# A nanobody against a DUF4873 domain-containing protein

The nanobody covered a surface of strands, loops and a short stretch of helix on its target, a DUF4873 domain-containing protein from Nocardiaceae. Nothing was tested at the bench: all structures and effects on binding came from a model.

Target sequence: MTDFTDEHDEPTGYRGPAHVTVGQHPAVIVDVELSGNFEPISGRFVWRGRVRELTHALGGGVDVSAGTELAVATPDGSGVARVSGTDLWGSHMVDGVTRPPFPMRDDLENTDGLL

Starting nanobody: QVQLQESGGGLVQAGGSLRLSCAASGGTSSILAMGWFRQAPGKEREFVAASFWFGGGTYYADSVRGRFTISRDNAKNTVYLEMNSLKPEDTAVYYCAADSRVVHRVDDPGDYDFWGQGTQVTVSS

Predicted structure:
Amino acid sequence: MTDFTDEHDEPTGYRGPAHVTVGQHPAVIVDVELSGNFEPISGRFVWRGRVRELTHALGGGVDVSAGTELAVATPDGSGVARVSGTDLWGSHMVDGVTRPPFPMRDDLENTDGLL
Amino acid sequence: QVQLQESGGGLVQAGGSLRLSCAASGGTSSILAMGWFRQAPGKEREFVAASFWFGGGTYYADSVRGRFTISRDNAKNTVYLEMNSLKPEDTAVYYCAADSRVVHRVDDPGDYDFWGQGTQVTVSS
């Protein structure tokens, strides 16, 4: 049974405050919920998430529509995501474009406690 | 509560350099960003630079980009502003500010919770 490659351990990710930049607009601090895992069909690490209250933080006159790229920085790193849509409460759903702004294997490469 | 103390202001000739420091003390564990604002006489307080507390991000107002550099020393809870190629237009009281909340812009002084007393920078021609 080859479906067993689904890793049921907790996906790596980040939940908390992040710095988000849209184009040339000033950076904002908002809460994000990001997660990722290996995706068997694509054969790549995939990450996605939700950016809360981005429109409110940016203020009026800044459109953040599907396809817009966001630079996202967390305490653990930085990356770029692309907006895929919004929910009814105005949170932006995003899909990762670059490596994630959170550790994938490198923190786990300091594996002294695993071995 | 967070307390902020600026130092390093003074009088400098145009084209000169100056380094400001801002030390944070008190309940600093929730700080998300620290930055510098300035206010010239008769003007509103304006954004200069900010450093995100984690992730290494820095952000600058267009008027100072390339001339000013913000940096931080997390072990000392201190941010610095290196000001080079100073102009008379840079004359202002410089304020350090700290932010512990989400849902705001790093360049909006209304979004910062904690402020220092300010340090005067005067650039003569």
């Amino acid at each position: 049974m080859t479906d067993f490659t689904d890793e049921h351990d907790e996906p790596t990710g980040y939940r908390g405050p992040a710095h988000v930049t849209v184009g040339q607009h000033p950076a904002v601090i908002v809460d994000v919920e990001l997660s990722g895992n290996f995706e068997p069909i694509s054969g790549r690490f995939v990450w996605r998430g939700r950016v809360r209250e981005l429109t409110h933080a940016l203020g009026g006159g800044v459109d953040v529509s599907a396809g817009t790229e966001l630079a996202v920085a967390t305490p653990d790193g930085s990356g770029v995501a692309r907006v895929s849509g919004t929910d009814l409460w105005g949170s932006h759903m995003v899909d990762g474009v670059t490596r994630p702004p959170f550790p994938m294997r490198d923190d786990l490469e300091n594996t002294d406690g695993l071995l | 509560q967070v307390q902020l103390q600026e130092s390093g202001g003074g009088l400098v000739q145009a084209g000169g350099s100056l380094r400001l420091s801002c030390a944070a003390s008190g309940g600093t564990s929730s700080i998300l960003a620290m930055g510098w604002f300035r206010q010239a006489p008769g003007k509103e307080r304006e954004f200069v630079a900010a450093s995100f507390w984690f992730g290494g991000g820095t952000y600058y107002a267009d008027s100072v980009r390339g001339r000013f550099t913000i940096s931080r020393d997390n072990a000392k809870n201190t941010v610095y502003l290196e000001m080079n190629s100073l102009k008379p237009e840079d004359t202002a009281v410089y304020y350090c500010a700290a932010d512990s909340r989400v849902v705001h812009r790093v360049d909006d002084p209304g979004d910062y919770d904690f402020w220092g007393q300010g340090t005067q920078v005067t650039v003569s021609s």

Numbering is sequential along each chain, with no antibody scheme applied. At the start, the binder's CDR3 made backbone hydrogen bonds with target Ala27 and Ile29 and reached the helix at His56 to Leu58. CDR1 lay on target Pro17 and Ile29, while CDR2 met His19, Pro26, Ala27, Ile29 and Pro75. Each design was made from the running best and compared with it.

## F52P

F52P, in CDR2, was predicted to bind better and became the running best. Phenylalanine had packed on target His19, Ala27 and Ile29. Proline kept only His19, while binder Phe54 gained target Ala18. The smaller, rigid residue may have let the loop settle more comfortably.

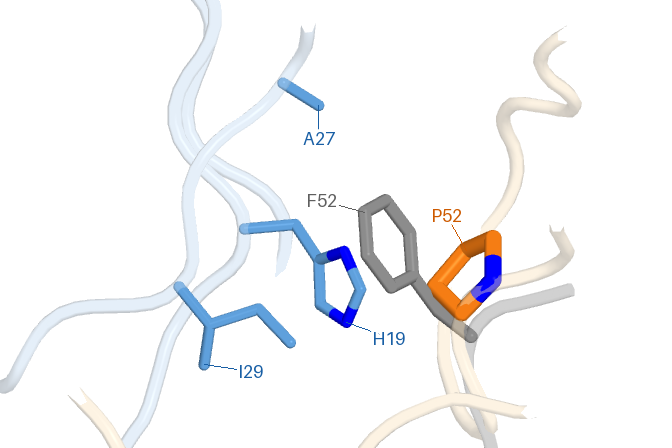
F52P beside target His19, Ala27 and Ile29, with the old side chain gray, the new one orange and target residues blue. Only one of the repeated predictions is pictured each time, with dashes for its possible hydrogen bonds; a bond that most other predictions lack is treated as absent in the text.

## L32I/F54Y/D99Q/D107L

This design ranked far lower, with no reliable pose. Binder Leu32 had rested on target Pro17 and Ile29, Phe54 on the patch around His19 and Pro75, and Asp107 on Pro26, while Asp99 only grazed Ile29. With all three CDRs altered, no single change could be blamed.

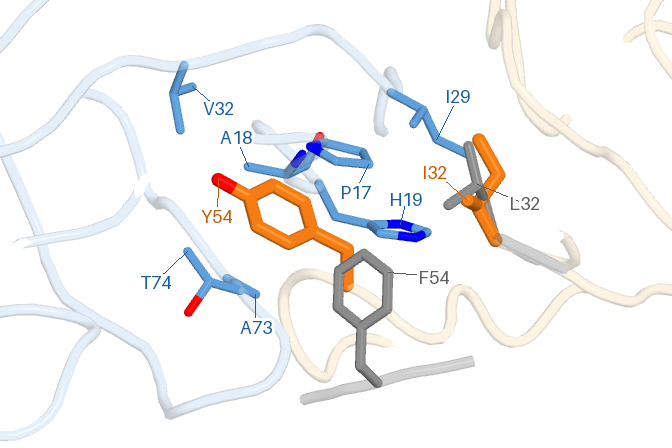
F54Y and L32I laid onto the earlier pose, near target Pro17, His19, Ile29 and Thr74.

## V103A/H104V

With V103A/H104V the modelled interface improved greatly, and both changes were carried forward. These CDR3 positions kept their backbone hydrogen bonds to target Ile29. Ala103 still packed on target Glu53 but gave up His56 and Ala57. Binder Tyr59 gained a hydrogen bond to target His19, and Val106 packed on Ile29. A smaller residue by the helix, or valine's preference for extended backbone, may have eased the pairing with the target strand.

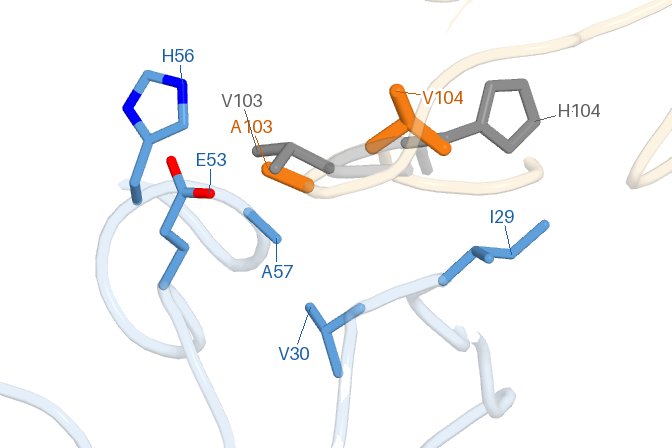
V103A and H104V with target Ile29, Val30, Glu53, His56 and Ala57.

## A33S/G57K

Predicted binding was much worse for A33S/G57K. Binder Ser33 brushed target His19 and Ile29, and Lys57 lacked even glycine's faint contact with His19. Binder Tyr59 lost its hydrogen bond to target His19, and Arg105 left target Ala57, so the disturbance reached beyond the changed sites.

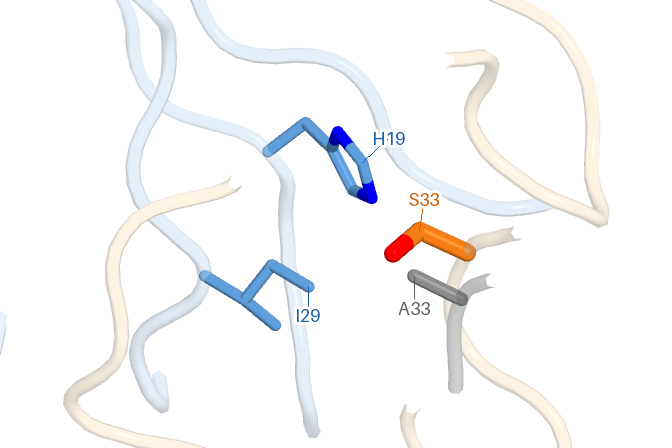
A33S near target His19 and Ile29.

## L32F/G55Y/R101F/R105V

This combination ranked far lower and could not be placed with confidence. Binder Leu32, Gly55 and Arg101 all became aromatic, although the last two had scarcely met the target. Arg105 had stretched across target Pro26, Val28, Ala57 and Leu58, a span probably beyond valine. Either added bulk or lost reach could have mattered.

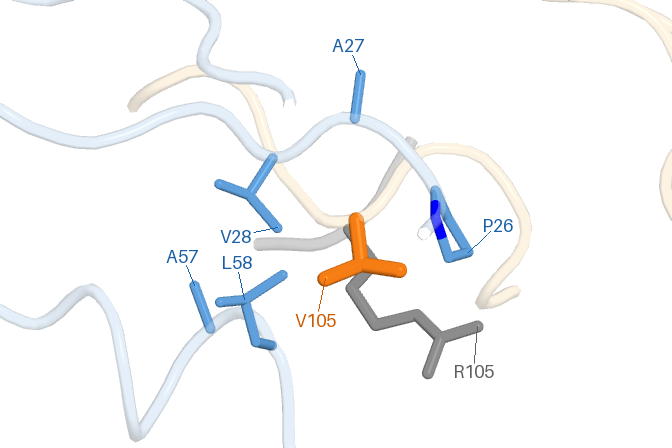
R105V laid onto the earlier pose, with target Pro26, Val28, Ala57 and Leu58.

## L32I/G55N/D99T/R101G

The modelled interface deteriorated with these changes. Binder Ile32 packed on target Pro17 and Ile29 as leucine had, and Asn55 only skimmed target Ala73 to Gly77. Thr99 and Gly101 lost their predecessors' marginal contact with Ile29. Such small differences did not explain the drop.

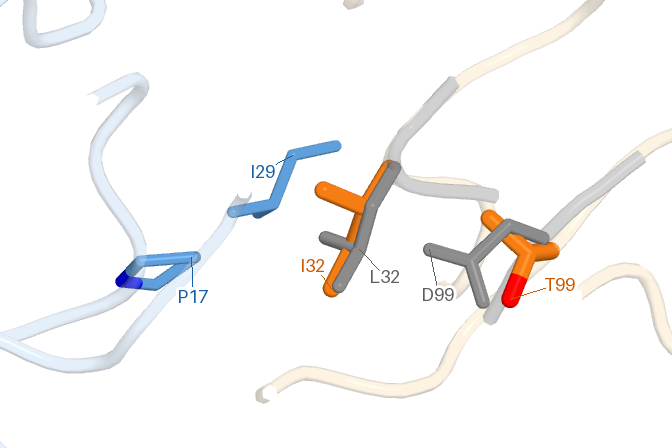
L32I and D99T beside target Pro17 and Ile29.

## P52F/G57N/A103P/V104H

This design was predicted to bind much worse. Binder Phe52 returned to target Ile29, Asn57 hydrogen-bonded to His19, and His104 kept its backbone bond. Pro103, however, has no amide hydrogen to donate, and its backbone bond to target Ile29 disappeared. Binder Val102 also lost target Asp31, and Arg105 lost Pro26 and Ala57. Broken strand pairing was a plausible cause, though two earlier changes were undone at the same time.

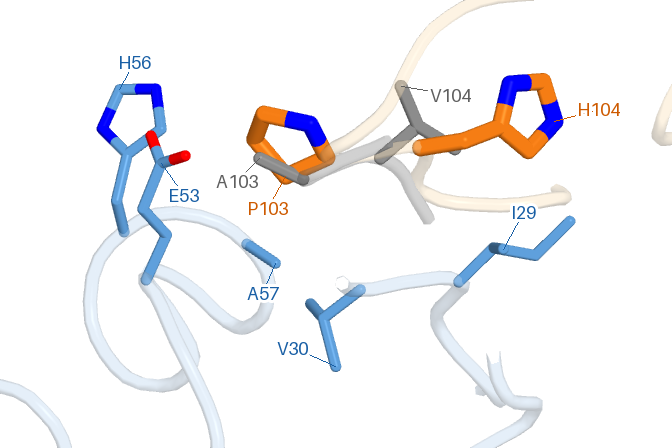
A103P and V104H with target Ile29, Val30, Glu53, His56 and Ala57.

## L32S

On its own, L32S ranked far lower and left the model without a convincing pose. Leucine in CDR1 had covered the nonpolar side chains of target Pro17 and Ile29. Small, polar serine probably could not bury that patch.

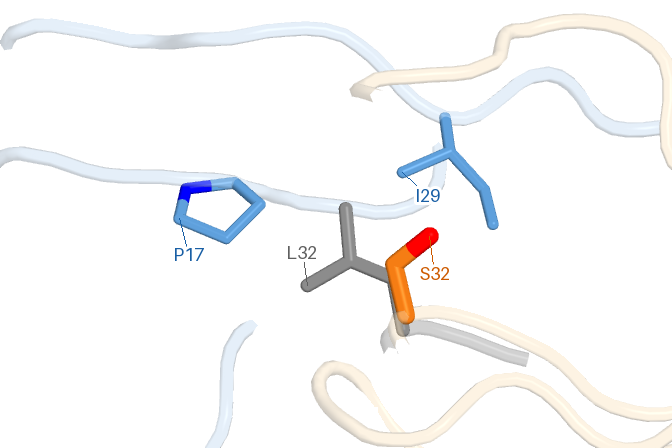
L32S laid onto the earlier pose, next to target Pro17 and Ile29.

## G57K/D99N

G57K/D99N ranked about level with the running best and was not kept. Binder Lys57 found no lasting partner, and Asn99 grazed target Ile29 as aspartate had. Binder Leu32 gained a backbone hydrogen bond to target His19, Tyr59 switched its hydrogen bond from His19 to Thr21, and Phe54 traded Pro17 for Ala73. Binder Arg105 lost target Pro26. Gains and losses apparently balanced.

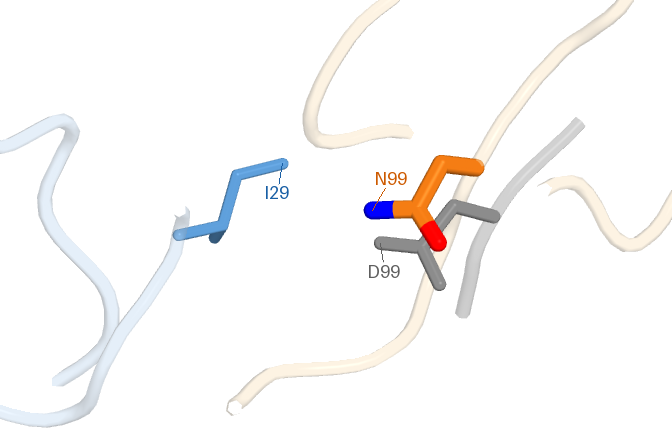
D99N near target Ile29.

## L32Y/F54Y/Y59F/D99L

Here the prediction was for worse binding. Binder Tyr32 kept target Pro17 and Ile29 and added a backbone hydrogen bond to His19, while Leu99 packed on Ile29. Tyr54 left target Pro17 and Ala18 and picked up Ala73. Phe59, lacking tyrosine's hydroxyl, lost the hydrogen bond to target His19 and moved to Pro26. The CDR2 losses may have outweighed the new contacts.

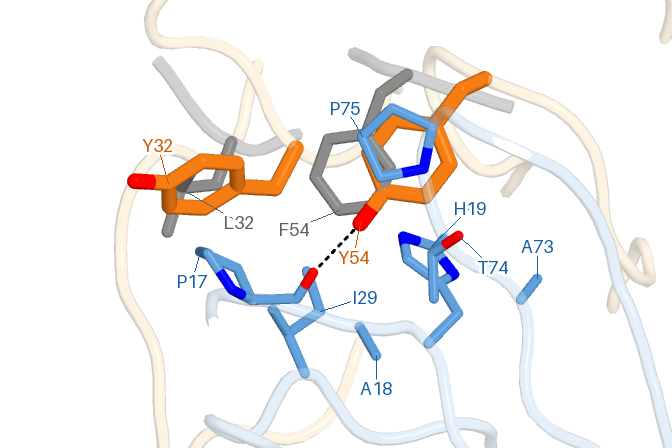
F54Y and L32Y among target Pro17, Ala18, His19, Ile29 and Ala73 to Pro75.

## G57K

G57K alone ranked far lower, and its pose was uncertain. Binder Gly57 had lain just within reach of target His19. A long, charged side chain seemed hard to accommodate in this background, although the same lysine had been tolerated alongside D99N.

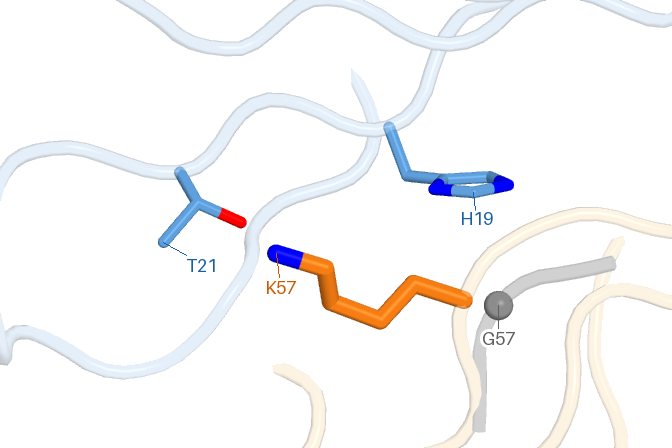
G57K laid onto the earlier pose, near target His19 and Thr21.

## A33S

Predicted binding was essentially unchanged by A33S, and the running best stood. Binder Ala33 had only brushed target Ile29, and serine made no persistent contact. This pointed to the lysine as the likelier problem in A33S/G57K.

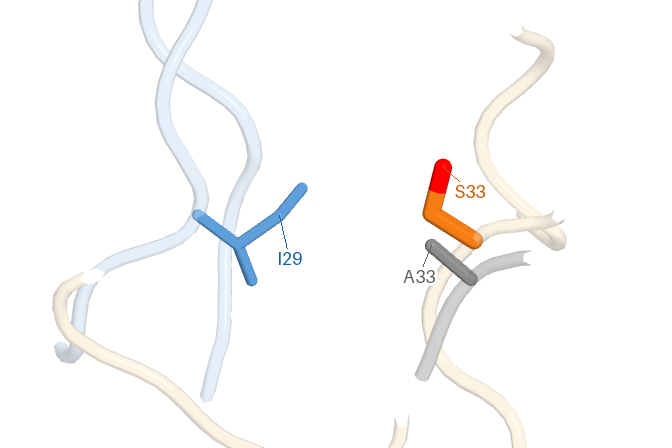
A33S near target Ile29.

## D99W

The modelled interface deteriorated sharply with D99W. Tryptophan packed on target Ile29, which aspartate had hardly reached, but binder Val106 lost its own contact there. The large ring may have displaced a more useful partner from an already crowded residue.

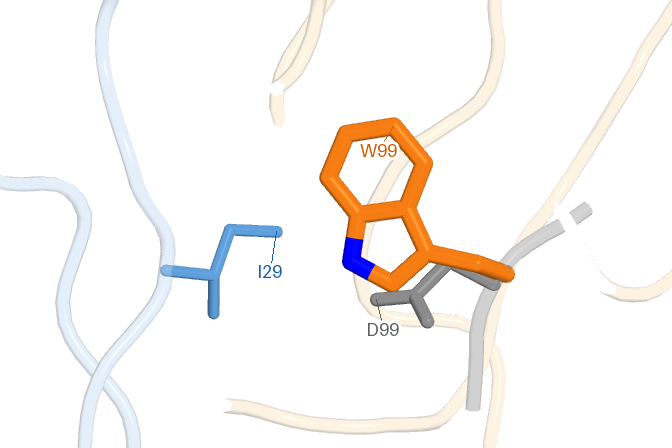
D99W beside target Ile29.

## P52W/G57K/D99N/D111S

This design ranked higher and became the running best. Where proline had met only target His19, binder Trp52 spread over Pro17, Ala18, His19, Ile29, Ala73 and Thr74 and hydrogen-bonded to the Thr74 backbone. It took over Pro17 to His19 from binder Phe54. Lys57 now packed on target His19 and Ala73, and Tyr59 on Pro26. Asn99 stayed marginal, and Ser111 made no steady contact.

Since G57K/D99N had been neutral, the indole, with its broad face and NH donor, was the likeliest source of the gain, but it was never tried alone.

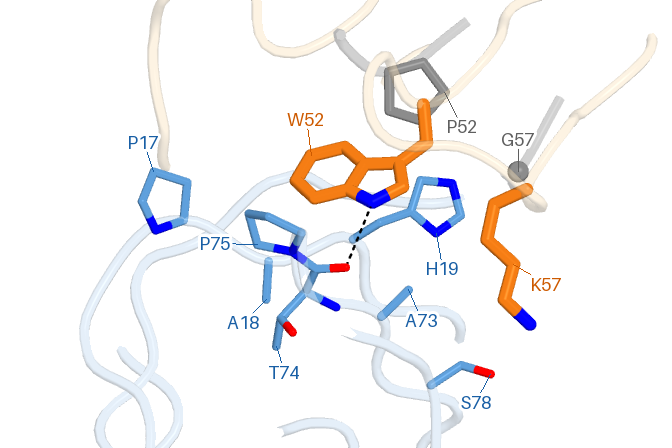
P52W and G57K with target Pro17 to His19, Ala73 to Pro75 and Ser78.

## F54M/D107I

Much worse binding was predicted for F54M/D107I. Binder Met54 still packed on target Pro75, and Ile107 on Pro26. Trp52, though, lost target Ala73 and Thr74, hydrogen bond included. The nearby Phe54 ring may have braced the tryptophan, but an effect of removing Asp107 could not be excluded.

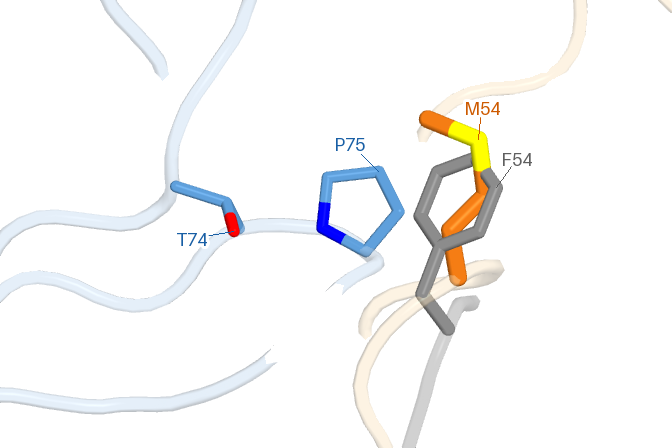
F54M beside target Thr74 and Pro75.

## Y59M/N99G/V104E/D107N

These changes ranked far lower and yielded no dependable pose. Binder Tyr59 and Asp107 had both packed on target Pro26, while Asn99 was peripheral. V104E put a charge where the binder's backbone paired with hydrophobic target Ile29, which may have been costly, though the causes could not be separated.

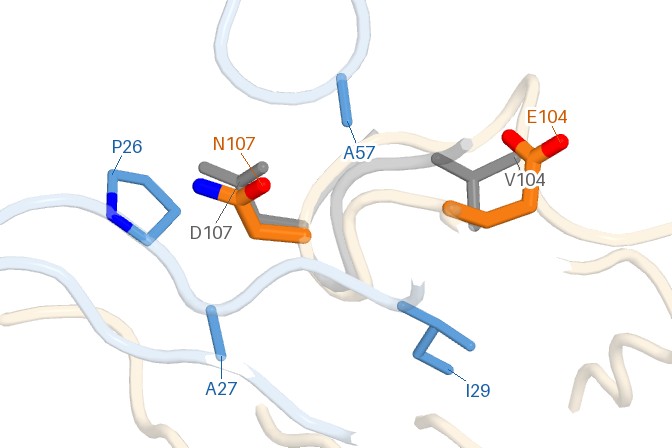
V104E and D107N laid onto the earlier pose, with target Pro26, Ala27, Ile29 and Ala57.

## W52F/V102T/V104H/G110N

The modelled interface became far poorer in this design. Binder Phe52 retained only target His19 and had no donor for the Thr74 backbone, and Lys57 lost His19. Thr102 kept valine's packing and added a hydrogen bond to target Asp31. His104 kept its backbone bond, and Asn110 had no steady partner. Losing the indole was the most visible cost, though not an isolated one.

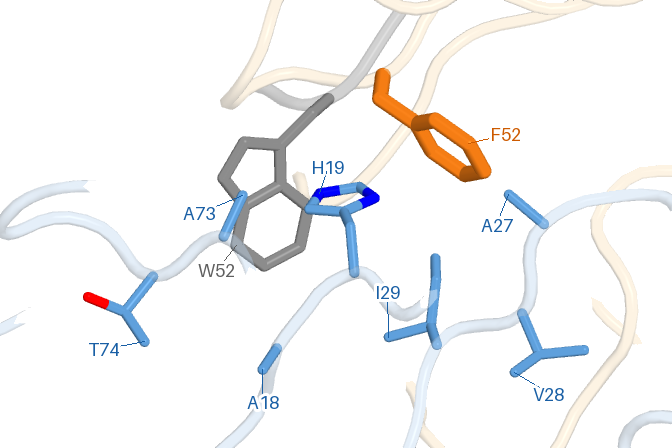
W52F with target Ala18, His19, Ala27 to Ile29, Ala73 and Thr74.

## V106H

V106H was predicted to bind far worse. Histidine kept the backbone pairing with target Ala27, added another hydrogen bond to that backbone and reached Pro26, but gave up valine's packing on Ala27 and Ile29. Binder Tyr59 gained target Ala27, while Trp52 lost Ala18, Ala73 and its Thr74 hydrogen bond. A compact hydrophobic side chain seemed to suit this spot better than a polar ring.

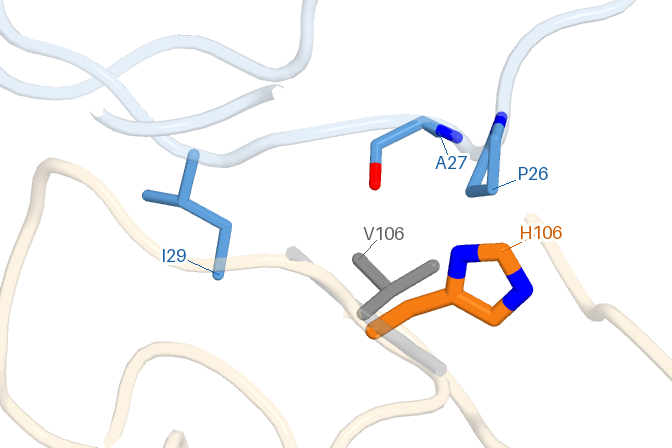
V106H beside target Pro26, Ala27 and Ile29.

## The final design and what the target wants

The best design came from P52W/G57K/D99N/D111S and also carried V103A/H104V. It ranked far higher than the starting nanobody, and its interface was modelled with confidence.

Final nanobody: QVQLQESGGGLVQAGGSLRLSCAASGGTSSILAMGWFRQAPGKEREFVAASWWFGGKTYYADSVRGRFTISRDNAKNTVYLEMNSLKPEDTAVYYCAANSRVAVRVDDPGSYDFWGQGTQVTVSS

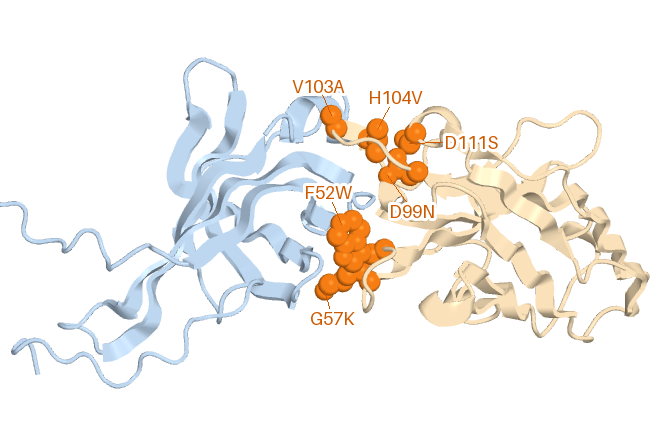
The final complex, with the target pale blue, the binder pale orange and side chains that differ from the start as orange spheres.

The predictions favored a CDR3 whose backbone paired with target Ala27 and Ile29, using compact nonpolar residues at binder positions 103, 104 and 106. Beside these, binder Val102 covered target Pro17 and Ile29 to Asp31, and the long Arg105 reached the helix and hydrogen-bonded to the Leu58 backbone.

Outside CDR3, they favored a sizeable hydrophobic residue at binder position 32, over target Pro17 and Ile29, and a tryptophan at 52 bridging target His19 and Thr74. Binder Phe54 rested on target Pro75, and Tyr59 and Asp107 on Pro26, although these three were only ever changed in combinations.

The clearest things to avoid in the binder, by these predictions, were serine at 32, tryptophan at 99, histidine at 106 and lysine at 57 without its accompanying changes. Proline or glutamate in the paired CDR3 stretch was also suspect. Extra contacts tended not to help when they came at the expense of packing on target Ile29 or of Trp52's hold on the target.